Mutating a nanobody against a DUF6883 domain

The target is a DUF6883 domain-containing protein from Actinomycetes: MPNSPRDAVPGQNRPPLPRPLQPGPDLARAEFDDRKLTKYALNPQHPVGGNKARVIKSRTGLGLNDAAEVKRQILENAPAAEPIMGDTDEHGTRWKVDVELTGPDGTMKVRTGWIADAAGKTRLVTISFPPKGER

The starting binder is a nanobody of 121 residues: EVQLVESGGGLVQPGGSLRLSCAASGRTFSIYDMGWFRQAPGKGRELVASILWSGGATYYPDSVEGRFTISRDNAKRMVYLQMNSLRAEDTAVYYCAAVELLGPGDYDEYWGQGTQVTVSS

Folding the sequences together gives this model.
């Protein structure tokens, strides 16, 4: 009986690319201080943060009194989004995660900013907006 | 805390350009959201540009969109405002501002002393 070589191996000599050694931020267990919203990003009276509050209110209808709802939407949706890695310094590695916020007046994308320390403990820093072409 | 020093203001003709600089000293620069504000005589202080603590994301009100560009250089601890197509209504004192995002305070803000921009023929 003749041998039929059935070993036309399409496999190549190269292994798959190695996985990155740095996983994304642990957003499922991240610290989210309500004051990041109530004192700053949703506070229309903050001299710098008030512009964020006005944009979010205009686009979604969500305001200062909706901070718990905004927090809930961010924590529910951020873990599934693709994180964007930023700089690392003595405070940790920065991450950006874009999430949809939905309110009574509409939906918008916000950019949530996080920091993950060397131990992997992750916390919200602030929210803002993606660049104009990505909203 | 951080100290902010603006420079680059001056007198310019309508249609001209200026670049403002803001030098930051003190704590790690990358922990601040940064912004440029302006205040014309008899008016309130208004935001004209902001940039996230990590860079990349910017915001401009409609009155300056397309004409002003904010940028930051974390290694040099600098924030810039490029102002193009200047108009008389852009005449104001321009302030650099920083908001501390990682400190123990309630998002304390810090302001420079301001730099005058005058757009006049």
């Amino acid at each position: 009986m003749p041998n039929s070589p059935r070993d036309a191996v399409p496999g190549q000599n190269r292994p798959p690319l190695p996985r990155p050694l740095q996983p994304g931020p642990d957003l499922a267990r991240a610290e989210f201080d309500d004051r990041k919203l109530t004192k700053y990003a949703l506070n229309p009276q903050h001299p710098v943060g008030g512009n964020k509050a006005r944009v979010i209110k205009s686009r979604t209808g969500l305001g200062l009194n909706d901070a718990a709802e905004v927090k809930r939407q961010i924590l529910e949706n951020a873990p599934a989004a693709e994180p964007i890695m930023g700089d690392t310094d003595e405070h940790g590695t920065r991450w950006k995660v874009d999430v949809e916020l939905t309110g009574p007046d509409g939906t918008m994308k916000v950019r949530t900013g996080w920091i993950a320390d060397a131990a992997g403990k992750t916390r919200l820093v602030t929210i803002s907006f993606p660049p104009k072409g990505e909203r | 805390e951080v100290q902010l020093v603006e420079s680059g203001g001056g007198l310019v003709q309508p249609g001209g350009s200026l670049r403002l600089s803001c030098a930051a000293s003190g704590r790690t620069f990358s922990i601040y959201d940064m912004g440029w504000f302006r205040q014309a005589p008899g008016k309130g202080r208004e935001l004209v540009a902001s940039i996230l603590w990590s860079g990349g994301a910017t915001y401009y009100p409609d009155s300056v969109e397309g004409r002003f560009t904010i940028s930051r250089d974390n290694a040099k601890r600098m924030v810039y405002l490029q102002m193009n197509s200047l108009r008389a209504e852009d005449t104001a004192v321009y302030y650099c501002a920083a908001v501390e995002l990682l400190g123990p305070g309630d998002y304390d803000e810090y302001w420079g002393q301001g730099t005058q921009v005058t757009v006049s023929s």

The site has a helical part, including target Lys36, Tyr40 and Lys52, and a strand surface, including Arg94, Val125 and Ser128. Between the helical residues runs a loop bearing His46 and Pro47. The nanobody reaches the site with all three CDR loops and some framework residues. Numbering is sequential along each chain and follows no antibody scheme.

All structures and outcomes here are computed, not measured, and the outcomes rest on an assessment of the modelled interface. Each round mutates the best design so far, called the reference.

1. The first round puts methionine in place of binder Tyr107, a CDR3 residue that lies against target Arg35, Lys36, Lys39 and Tyr40 and hydrogen-bonds to Lys36 and His46. Computed binding goes up, and the variant becomes the reference. Methionine keeps only the contacts with Lys36 and Tyr40, while binder Asp33 settles against Tyr40. A flexible side chain may ease the fit, though the contacts do not clearly explain the gain.

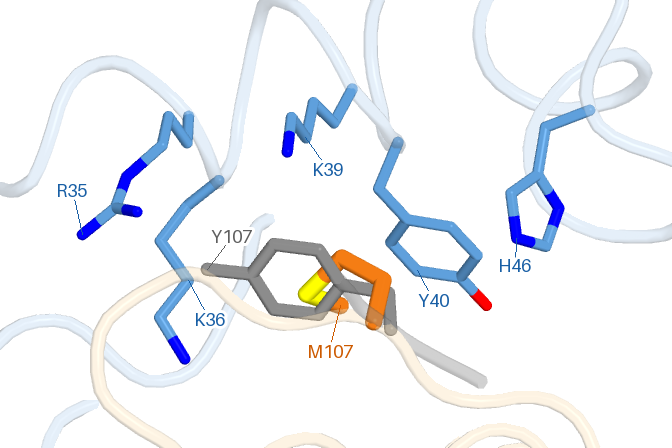
Methionine in place of Tyr107 near target Lys36, Tyr40 and His46, with the old side chain gray, the new one orange and target residues blue. The close-ups each come from a single predicted structure, whose polar contacts are dashed; the discussion ignores those that don't recur across predictions.

2. Asparagine goes in place of both Leu101 and Pro104 in CDR3. The leucine rests on target Tyr40, Val125 and Thr126, its backbone hydrogen-bonded to Lys36; the proline just grazes target Asp33 and Arg35. Predicted affinity is far lower, and no reliable binding arrangement emerges. A polar amide probably suits the leucine's largely nonpolar niche poorly, but losing proline could also loosen the loop.

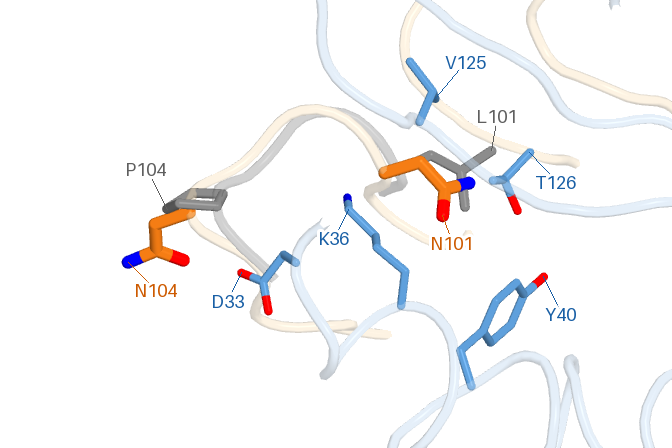
Asparagines in place of Leu101 and Pro104, with target Asp33, Lys36, Tyr40 and Val125.

3. Next comes tryptophan in place of Met107, which touches target Lys36 and Tyr40. The mutation is computed to be unfavorable, so methionine stays. Tryptophan lies against His46 and hydrogen-bonds to it but gives up both earlier contacts, suggesting that the double ring fits poorly beside the helix.

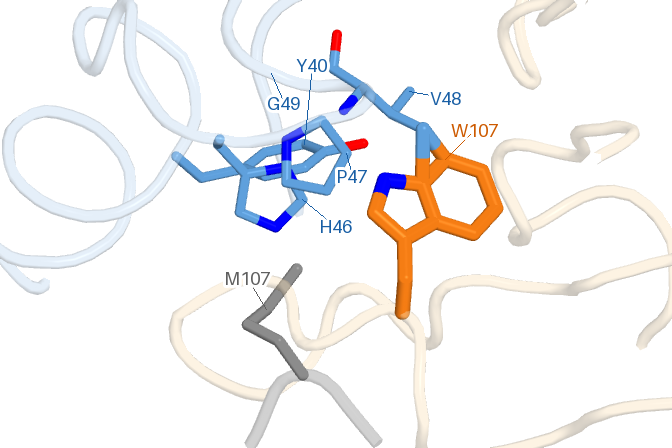
Tryptophan in place of Met107 near target Tyr40 and His46, with the old binder overlaid on the new pose.

4. This round tries tyrosine in place of binder Asp33, a CDR1 residue that touches and hydrogen-bonds to target Tyr40 and forms a salt bridge with Lys52. Computed binding goes down sharply, and the nanobody cannot be placed with confidence. The likely cost is the lost negative charge beside the lysine, perhaps compounded by crowding.

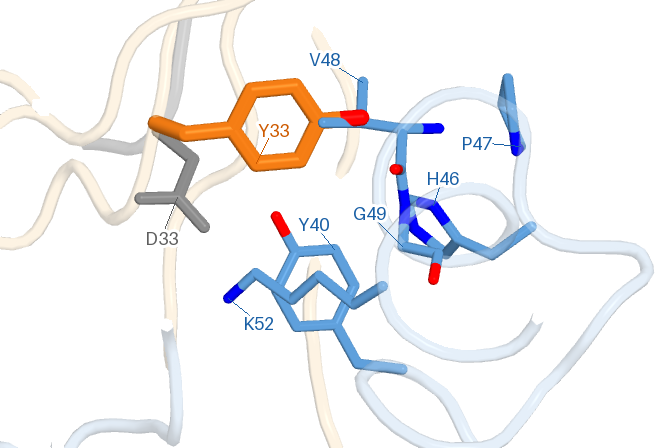
Tyrosine in place of binder Asp33, overlaid on the earlier pose beside target Tyr40 and Lys52.

5. Threonine in place of Ser54 in CDR2 accompanies valine in place of Leu102 in CDR3. The serine only brushes target Lys96; the leucine contacts His91 and Ile115 and makes a backbone hydrogen bond to Arg123. Predicted affinity is essentially unchanged, and the reference stands. Threonine reaches Arg111 while valine retains only His91, so the effects may be small or may cancel.

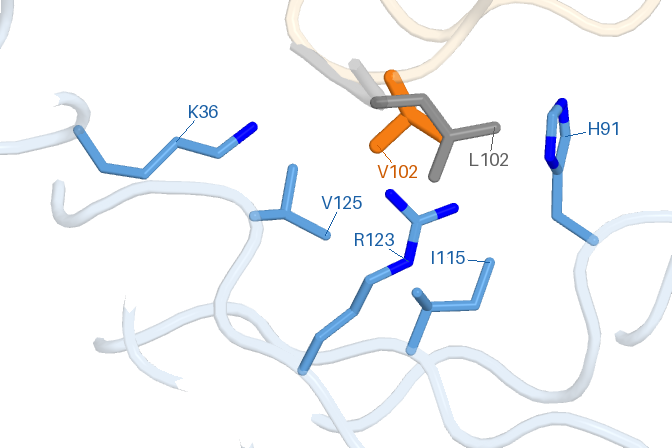
Valine in place of Leu102, with target His91, Ile115 and Arg123.

6. The mutation here is tryptophan in place of binder Asp33, the partner of target Tyr40 and Lys52. It is computed to be strongly unfavorable and leaves the binding geometry uncertain. As with tyrosine, a large neutral ring seems unable to stand in for a compact carboxylate.

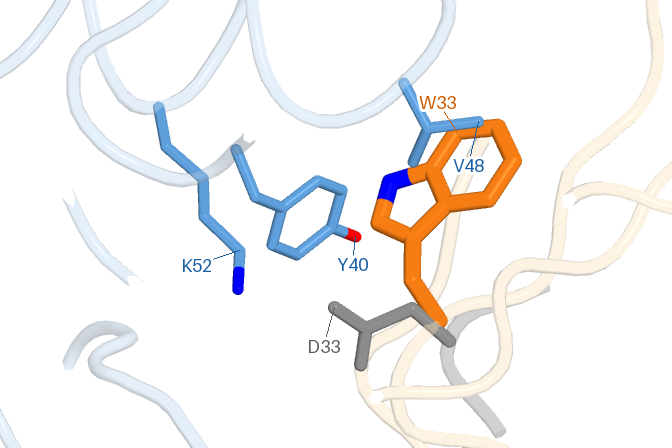
Tryptophan in place of binder Asp33, overlaid on the earlier pose with target Tyr40, Val48 and Lys52.

7. Arginine goes in place of Ile31, a CDR1 contact of target His91, and methionine in place of Leu101, which sits on Tyr40, Val125 and Thr126. Predicted affinity is much lower, with no dependable model of the complex. Arginine may be repelled by nearby target Arg94, or methionine may fill the leucine's niche badly; the round cannot separate the two.

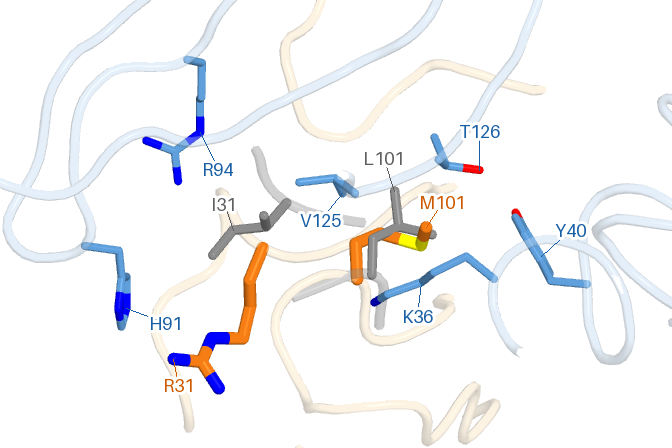
Arginine in place of Ile31 and methionine in place of Leu101, with target Tyr40, His91, Arg94 and Val125.

8. Aspartate in place of Leu52, a CDR2 residue touching target Lys52 and Ser128, comes with tyrosine in place of Met107, which touches Lys36 and Tyr40. Computed binding goes up greatly, and both mutations enter the reference. Tyr107 regains its original contacts, and the aspartate hydrogen-bonds to Ser128. This design differs from the start only at position 52, so the aspartate accounts for its advantage over the start. A carboxylate plausibly suits a hydroxyl partner and a lysine-rich neighborhood better than leucine does.

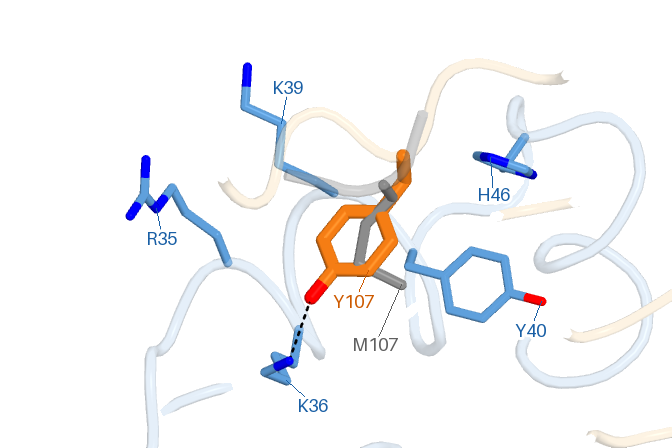
Tyrosine in place of Met107, with target Arg35, Lys36, Lys39, Tyr40 and His46.

9. This round combines isoleucine in place of Leu101, still on target Tyr40, Val125 and Thr126, with aspartate in place of Glu109, a CDR3 contact of His46 and Pro47. Predicted affinity is far lower. Isoleucine keeps the backbone bond to Lys36 but loses Thr126, and the shorter aspartate hardly reaches its neighbors, although binder Leu102 gains a backbone bond to Arg123. Looser packing may contribute, but such modest shifts do not fully explain the drop.

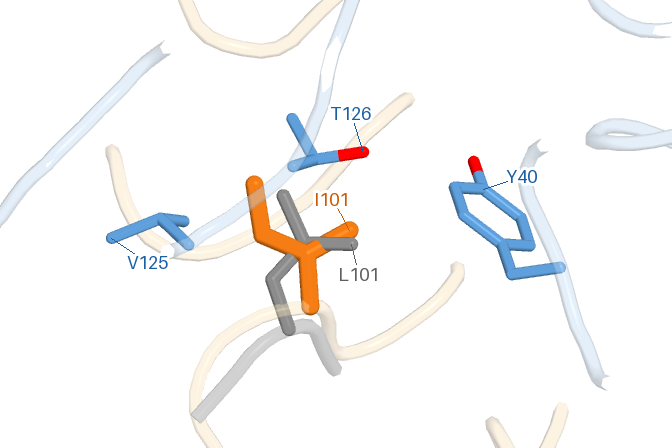
Isoleucine in place of Leu101, with target Tyr40, Val125 and Thr126.

10. Histidine in place of Ser50, a CDR2 residue only marginally in contact with target Val48 and Asn51, is paired with phenylalanine in place of Leu101 in its niche by Tyr40. Computed binding goes down steeply. Histidine adds little contact. Phenylalanine keeps the leucine's packing partners but not the backbone bond to Lys36, and binder Val99 and Tyr107 lose contacts with His46. Despite some gains elsewhere, the added bulk appears to unseat CDR3.

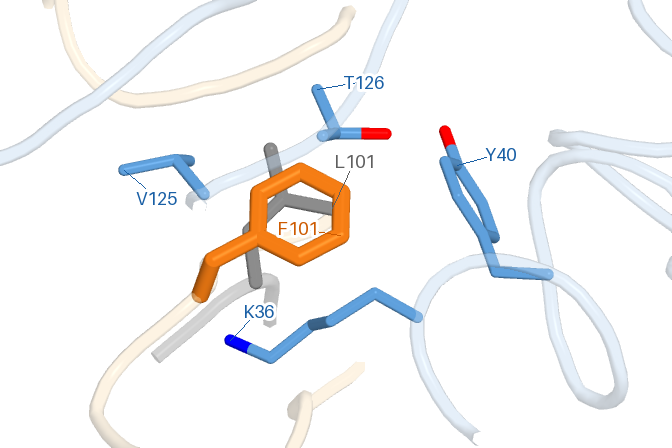
Phenylalanine in place of Leu101, with target Lys36, Tyr40, Val125 and Thr126.

11. Phenylalanine in place of Leu101 now comes with arginine in place of Tyr107, changing both residues that hydrogen-bond to target Lys36 and flank Tyr40. The pair is computed to be unfavorable, and the round 8 reference remains. The nanobody shifts: phenylalanine leaves Val125 and Thr126 for Arg35 and Lys39, while arginine finds no lasting partner. Repulsion from this basic helix is a possible cause.

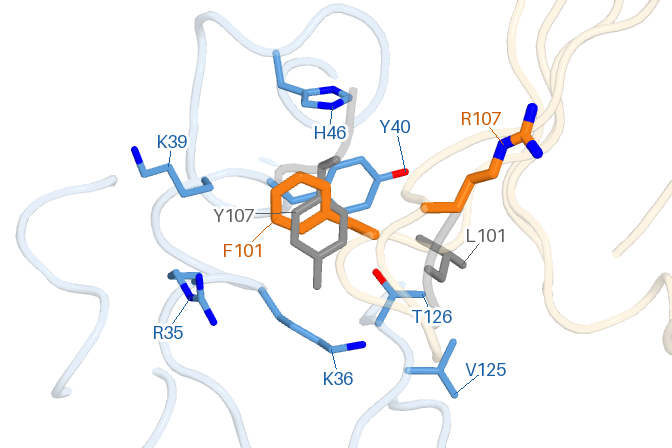
Phenylalanine in place of Leu101 and arginine in place of Tyr107, with target Arg35, Lys39, Tyr40 and Val125.

12. Isoleucine goes in place of binder Asp33, leucine in place of Trp53 and arginine in place of Gly105. The aspartate pairs with target Tyr40 and Lys52, the CDR2 tryptophan lies on Arg94 and Gly113, and the CDR3 glycine skims Arg35 and Lys39. Predicted affinity is much lower, and the model settles on no trustworthy placement. Losing the aspartate could suffice, given rounds 4 and 6, though the other mutations may add to the cost.

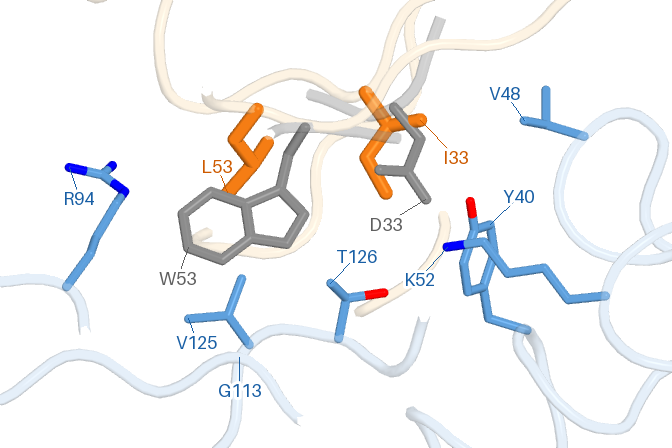
Isoleucine in place of binder Asp33 and leucine in place of Trp53, with target Tyr40, Lys52, Arg94 and Gly113.

13. Leucine in place of Gly105, at the fringe of target Arg35 and Lys39, joins arginine in place of Glu109, which touches His46 and Pro47. Computed binding goes up, and both are carried forward. Leucine lies along Arg35, Lys36 and Lys39, displacing some Tyr107 contacts, while arginine keeps Pro47. Binder Asp106 gains a salt bridge with Lys39, and Ser30 a hydrogen bond to Arg94. Covering the nonpolar stems of the basic residues may help, but neither mutation is tested alone.

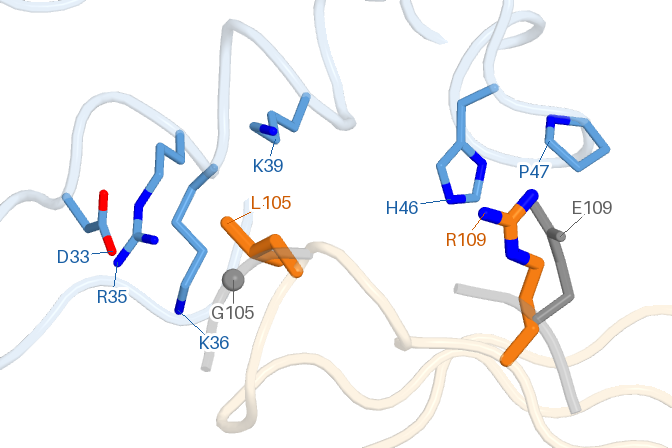
Leucine in place of Gly105 and arginine in place of Glu109, with target Arg35, Lys36, Lys39 and Pro47.

14. Tyrosine goes in place of Arg27 in CDR1, which scarcely meets target His91, and leucine in place of Tyr59 in CDR2, which rests on Asn51. Predicted affinity is lower, so neither is kept. The new tyrosine makes no persistent contact, leucine touches Asn51 and Val55, and binder Asp108 loses a hydrogen bond to His46. That loss is a weak explanation by itself, and the cause is unclear.

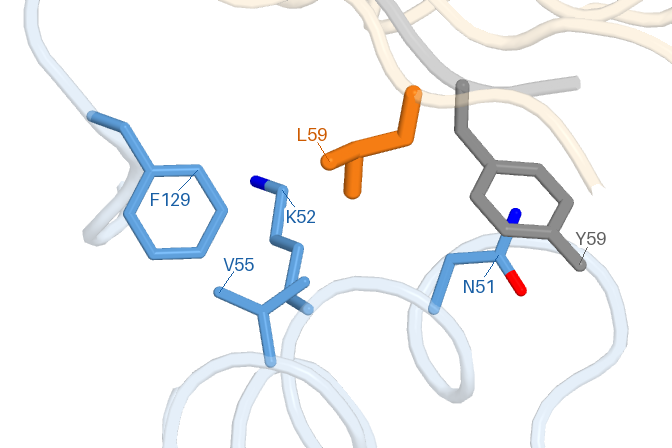
Leucine in place of Tyr59, with target Asn51, Val55 and Phe129.

15. Lysine in place of Ser30, tyrosine in place of Trp53 and asparagine in place of Asp108 arrive together. The serine hydrogen-bonds to target Arg94, the tryptophan covers Arg94, Lys96 and Gly113, and the aspartate hydrogen-bonds to His46. The combination is computed to be favorable and becomes the reference. Lysine forms a salt bridge with Asp87, tyrosine moves onto Val125 and Thr126, and asparagine has no regular partner. Binder Tyr107 recovers Lys36 and Lys39, while Asp106 loses its salt bridge. The new charge pair and strand packing plausibly outweigh the losses, though their shares are unknown.

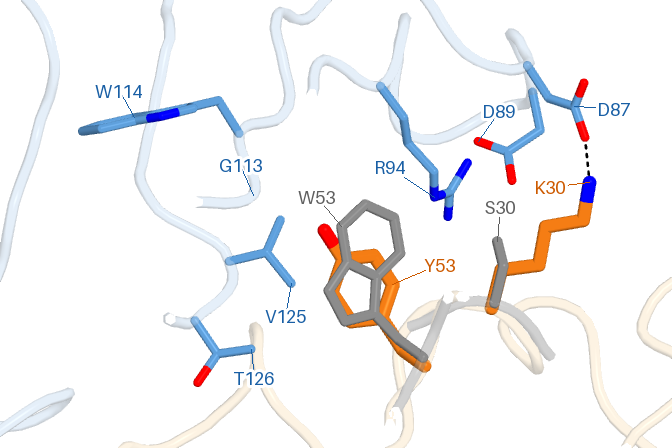
Lysine in place of Ser30 and tyrosine in place of Trp53, with target Asp87, Arg94, Val125 and Thr126.

The round 15 design is the best overall, with a confidently modelled interface and far higher predicted affinity than the start: EVQLVESGGGLVQPGGSLRLSCAASGRTFKIYDMGWFRQAPGKGRELVASIDYSGGATYYPDSVEGRFTISRDNAKRMVYLQMNSLRAEDTAVYYCAAVELLGPLDYNRYWGQGTQVTVSS

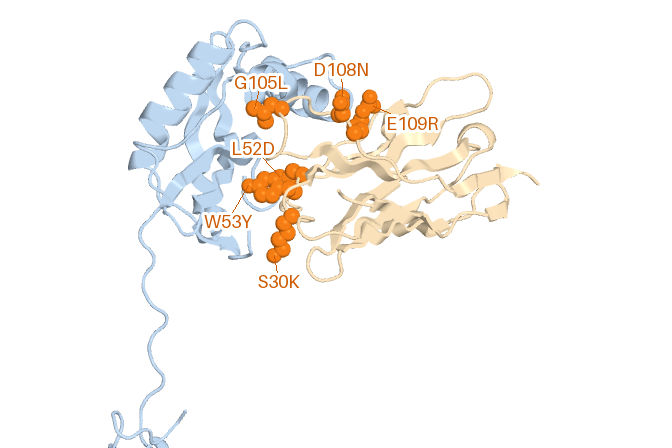
The whole final complex, with the target pale blue, the binder pale orange and side chains that differ from the start as orange spheres.

The predictions favor a binder with small acidic side chains at positions 33 and 52: one engages target Tyr40 and Lys52, the other Ser128. These have the clearest individual support. Leucine is favored at binder position 101, spanning target Tyr40, Val125 and Thr126, since every variant replacing it has lower computed binding, although each also carries another mutation. At position 107, methionine or tyrosine suits the surface of target Lys36 and Tyr40.

Support from combined mutations extends to binder Leu105 along the basic helix, Arg109 on target Pro47, Lys30 opposite target Asp87 and Tyr53 on the strand surface. The predictions argue against large neutral residues at binder position 33 and tryptophan at 107 and, less directly, against arginine at 107 or 105, where it would face the target's positive charges.